The starting design was a 68-residue minibinder that laid one strand alongside a strand of its target, the cnidarian restricted protein from Clytia hemisphaerica, and rested a loop and a helix on the adjoining surface.

Target sequence: ELHANNLLLFIPILSTEWSVQLQFKLLSEHAGGRWCNIMHVTKGQNRDVYGDRVPAIFFDKFNMIISIQSAVNGIISYNVFHTIQYNTEYNMEIHQRYKSGGVYKYSILFDGEEIHSTNNTQARQFYGMEVYISDPWYNACIGLVKNVKITNFL

Starting binder sequence: PRVKQRVEPGGRTVYEQENIDPPDPAYEALVRELRDAFFEWMALAAAGRSDPAVARRIVELQEKLAAS

The binder's second strand and the start of the following loop formed backbone hydrogen bonds with target N147, V148, I150 and N152. Further along that loop, binder I20 met a cluster of hydrophobic side chains, while binder P22 and P23 lay against target H3. The binder's first helix covered target L7 to F10 and P12 and reached target Y127 and G128, with a salt bridge between binder R35 and target E130. All structures and outcomes described here were computed predictions, and none was checked by experiment. Each trial made one swap in the baseline, the best binder up to that point.

Trial 1 made G10P, and the target was predicted to be held more weakly. Binder G10, in a loop, had only grazed target L154, and proline made no lasting contact. So small a contact hardly explained the loss; the loop may have needed a backbone shape open to glycine but closed to proline.

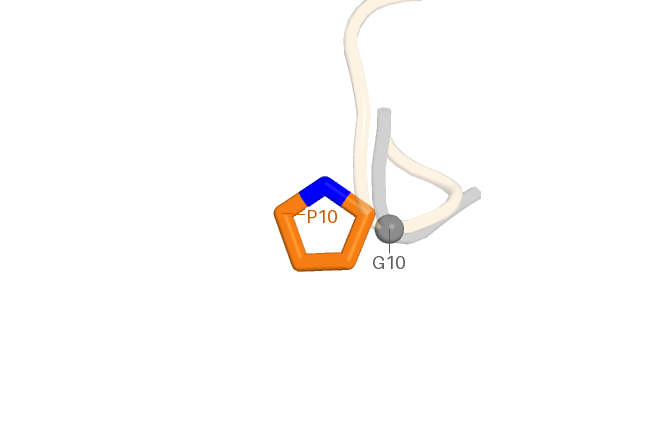
The G10P site, with no target residue near enough to draw; close-ups show the old side chain in gray, the new one in orange and target residues in blue. The close-ups each come from a single predicted structure, whose polar contacts are dashed; a bond that most other predictions lack is treated as absent in the text.

With I20V in trial 2, the predicted affinity fell. From its loop, binder I20 had touched target I133, V145 and V148, whereas valine no longer reached V148. The shorter side chain probably filled this hydrophobic patch less completely.

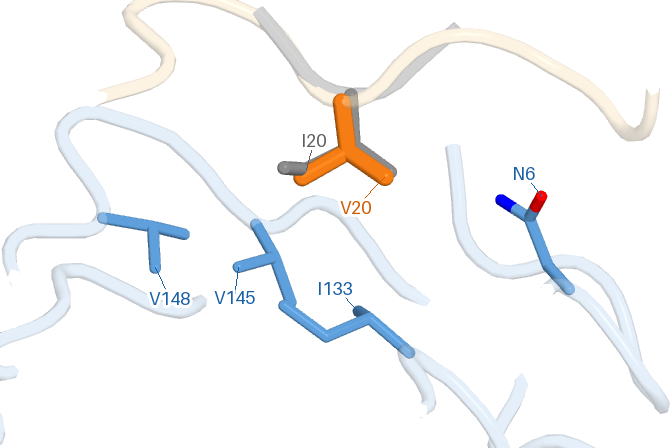
I20V with target N6, I133, V145 and V148.

In trial 3, F38I produced far looser predicted binding than the baseline. Binder F38, on the first helix, had rested against target F10 and P12, and the variant could not be placed reliably on the target. A flat aromatic ring plausibly suited those two rings better than a branched chain did.

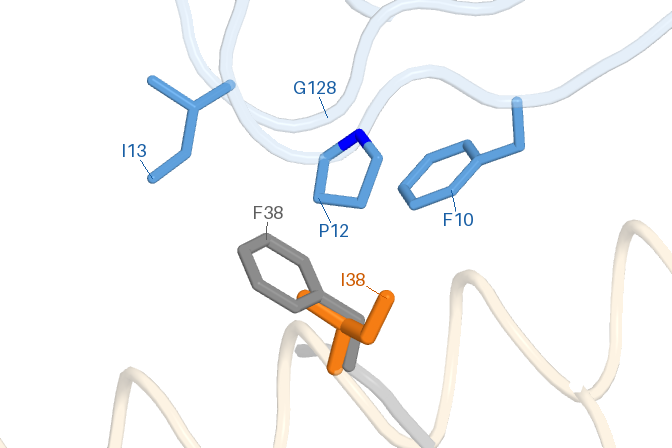
F38I with target F10, P12, I13 and G128.

In predicted binding, the P22F variant of trial 4 was impaired. Phenylalanine kept this loop position against target H3, and binder I20 gained backbone hydrogen bonds with target E1 and V145, but the backbone of binder D21 lost its bond to target N6. Removing the rigid proline apparently rearranged the loop at a net cost.

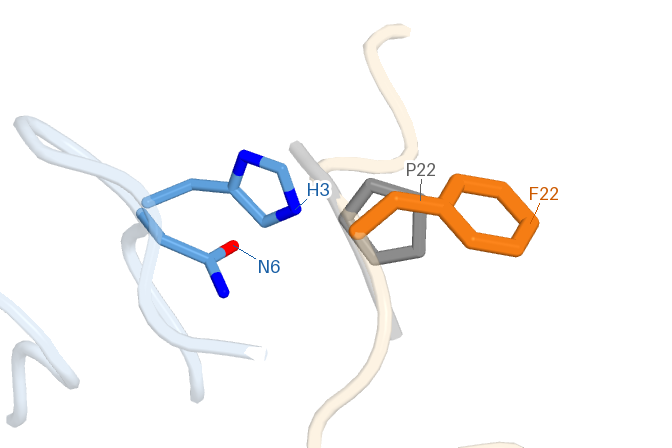
P22F beside target H3 and N6.

Y15Q, in trial 5, was expected to come out far behind the baseline. Binder Y15, on the second strand, had lain against target L9, I11 and I150 while pairing with the I150 backbone. The variant had no dependable bound position, possibly because polar glutamine could not replace a ring on that hydrophobic surface.

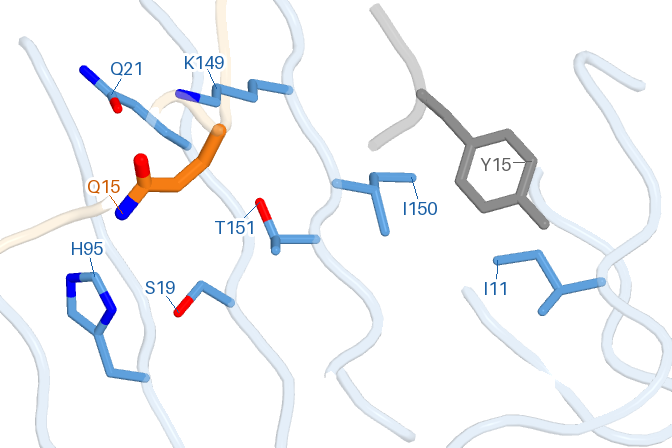
Y15Q laid onto the earlier design's pose, with target residues including I11, K149, I150 and T151.

Following L34Y in trial 6, the complex showed greatly improved predicted binding. Binder L34, on the first helix, had touched only target F10; tyrosine kept that contact and extended to target P12. The larger aromatic side chain probably covered more of this nonpolar patch. The swap was carried forward as the new baseline.

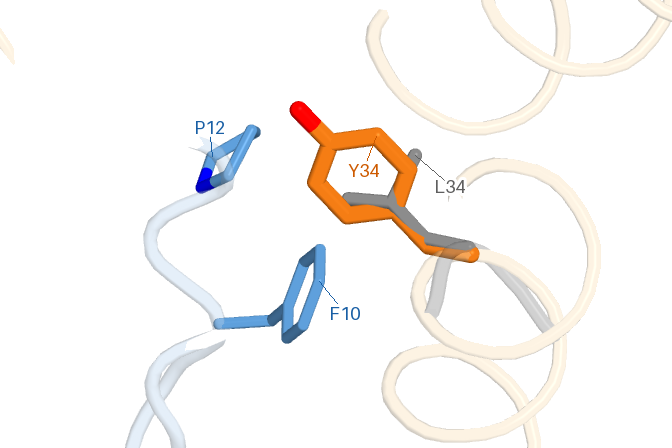
L34Y with target F10 and P12.

Trial 7 introduced G11R, and the modelled hold on the target weakened. Binder G11, on the second strand, had brushed target L154, and arginine merely skimmed target N152, F153 and L154. The long side chain may have gained too little to offset the loss of glycine's flexibility.

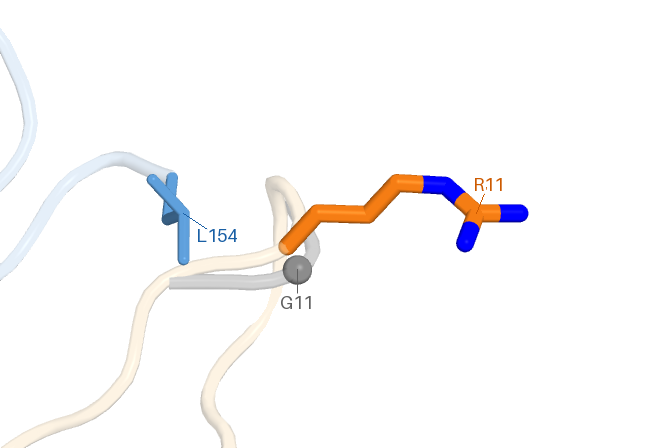
G11R near target L154.

With E18K in trial 8, the computed affinity stayed about where it was, and the swap was not kept. Both residues at this loop position made a backbone hydrogen bond with target N147, which likely explained why reversing the charge mattered little. Elsewhere, target L8 gained contact with binder I20 and lost it with binder V3.

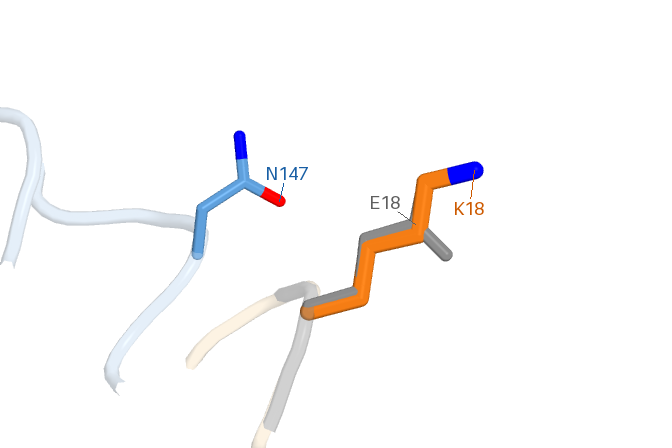
E18K beside target N147.

In trial 9, E18D produced predicted binding roughly equivalent to that of the baseline, which was retained. The shorter acid preserved the backbone bond with target N147, again suggesting that this position worked through its main chain.

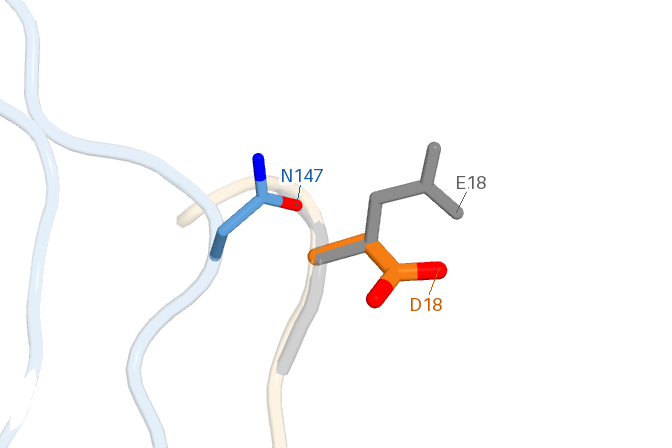
E18D beside target N147.

In modelled binding, the F38N variant of trial 10 was severely impaired. Asparagine still touched target F10 and P12, and binder F39 gained contact with target F10, but binder V31 lost target F10 and binder M42 lost target Y127. A small polar amide was presumably a poor partner for this nonpolar surface, even when within reach of it.

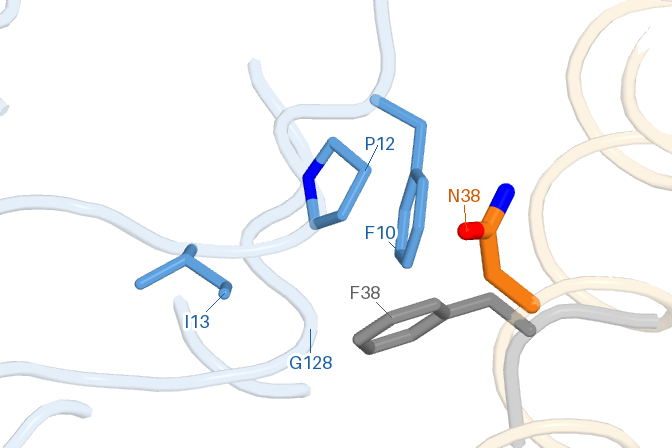
F38N with target F10, P12, I13 and G128.

R12W, in trial 11, was expected to finish behind the baseline. Binder R12, on the second strand, had lain along target T151 and F153, whereas tryptophan met only F153. The flexible arginine perhaps followed this surface better than a bulky, rigid ring could.

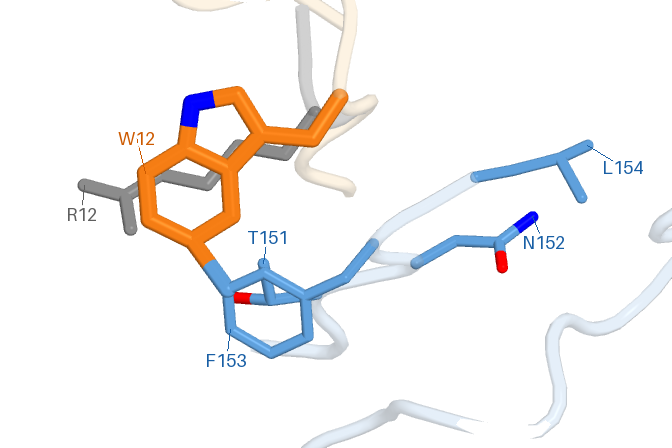
R12W with target T151, N152, F153 and L154.

Following F38I in trial 12, now on the baseline carrying Y34, the complex showed impaired predicted binding. Isoleucine retained the contacts with target F10 and P12. Binder V31 lost target F10, while binder I20, F39 and M42 gained target L8, F10 and P12, respectively. The penalty was milder than in trial 3, possibly because binder Y34 helped cover the same patch, but phenylalanine remained preferred.

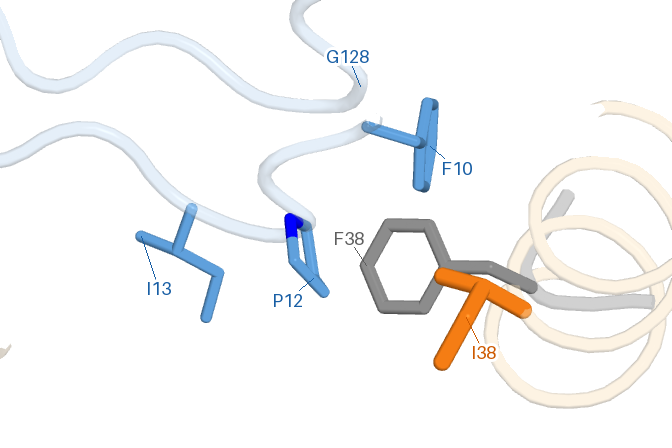
F38I in trial 12, with target F10, P12, I13 and G128.

Trial 13 made V31A, and the target was predicted to be held far more weakly. Binder V31, on the first helix, had nestled against target L7, L9 and F10, while alanine only grazed L7, probably leaving a gap. New hydrogen bonds from binder R2 to target N6 and L7, and a salt bridge from binder R32 to target E130, did not compensate.

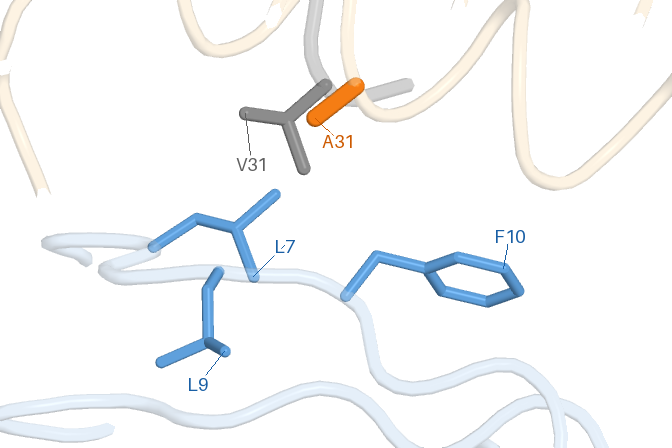
V31A with target L7, L9 and F10.

With P22Y in trial 14, the computed affinity fell sharply. Tyrosine scarcely reached target H3, where proline had rested. Binder D21 and P23 lost their contacts with target N6, and binder Y27 lost its hydrogen bond to target L8, although binder I20, E28 and V31 made new interactions with target V145, H3 and L8, respectively. As with P22F, the loop seemed to depend on proline for its shape.

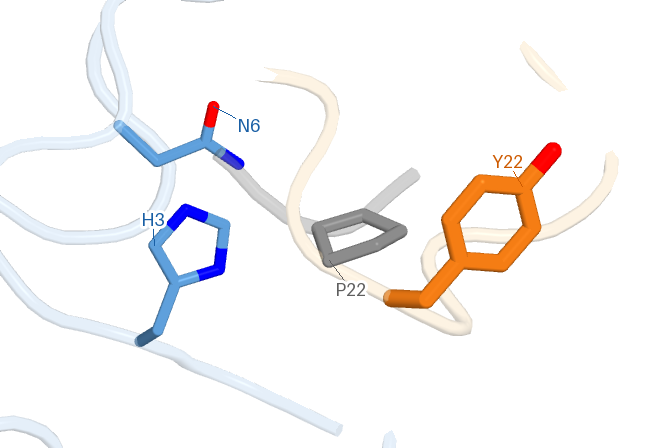
P22Y beside target H3 and N6.

In trial 15, Y27D produced much looser predicted binding than the baseline. Binder Y27, on the first helix, had both leaned on target L8 and hydrogen-bonded to its backbone. No reliable bound arrangement emerged for the variant; short, charged aspartate could probably perform neither role.

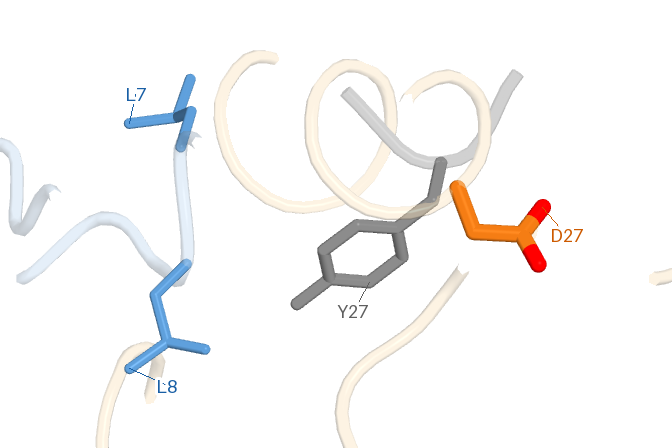
Y27D laid onto the earlier design's pose, with target L7 and L8.

In predicted binding, the Q17A variant of trial 16 was improved. Alanine kept this second-strand position's backbone hydrogen bonds with target N147 and V148, and binder I20 gained contact with target L8. That contact had also appeared in trials without any benefit, so it did not explain the gain by itself; a small nonpolar side chain may simply have fitted better. The swap joined L34Y in the baseline.

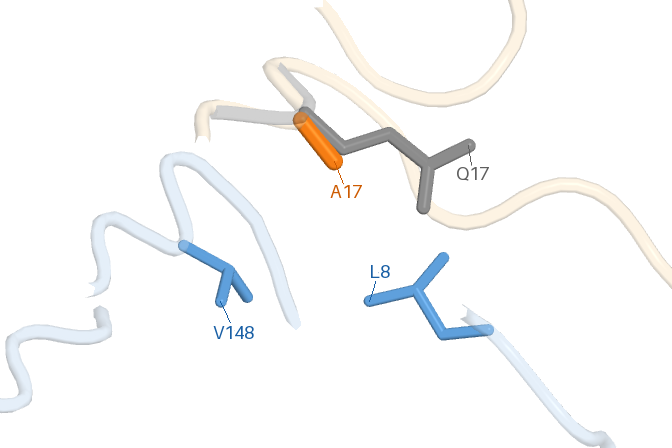
Q17A with target L8 and V148.

P23D, in trial 17, was expected to fall far behind the baseline. Binder P23 had sat against target H3 and N6, whereas aspartate made no stable contact. Binder D21 lost its bond to target N6, and binder V3 and I20 lost target L9 and V148, respectively. New contacts of binder R32 with target N5 and binder F39 with target F10 did not offset what was probably a loosened loop.

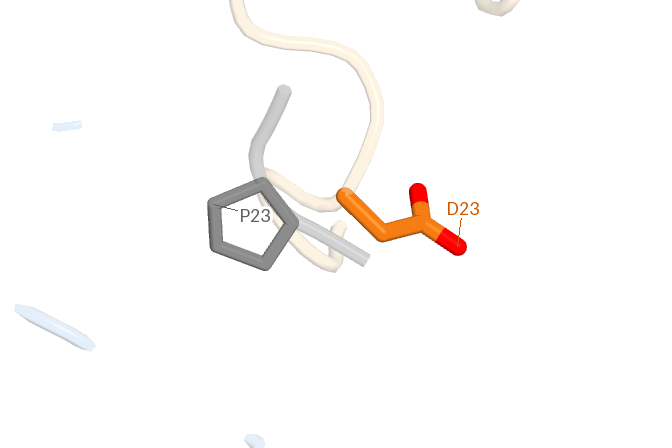
P23D with the old binder laid onto the new pose and no target residue near enough to draw.

The best design overall carried L34Y and Q17A. It was predicted to bind far better than the starting design, and its interface was modelled with confidence.

Final binder sequence: PRVKQRVEPGGRTVYEAENIDPPDPAYEALVREYRDAFFEWMALAAAGRSDPAVARRIVELQEKLAAS

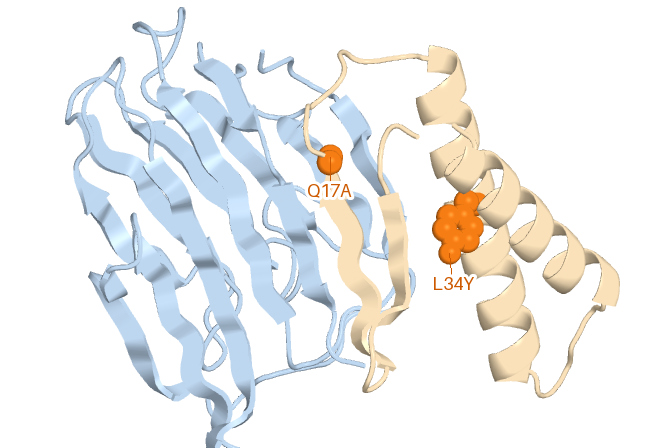
The whole final complex, with the target in pale blue, the binder in pale orange and the side chains changed by L34Y and Q17A as orange spheres.

Overall, the predictions favored a binder that paired its backbone with the target stretch from N147 to N152 and covered the neighboring hydrophobic surface closely. On the binder's strand, they favored aromatic Y15 against target L9, I11 and I150, a small alanine at 17, and arginine over tryptophan at 12. In the binder's following loop, position 18 tolerated either charge, position 20 benefited from the reach of isoleucine, and prolines were preferred at 22 and 23. On the binder's helix, the favored residues were Y27 for packing and hydrogen bonding at target L8, V31 to fill the space beside target L7, L9 and F10, and aromatic Y34 and F38 over target F10 and P12. The predictions argued against shrinking these hydrophobic side chains or making them polar, and against replacing the binder's glycines at 10 and 11 or its prolines at 22 and 23, even when a swap brought new contacts elsewhere.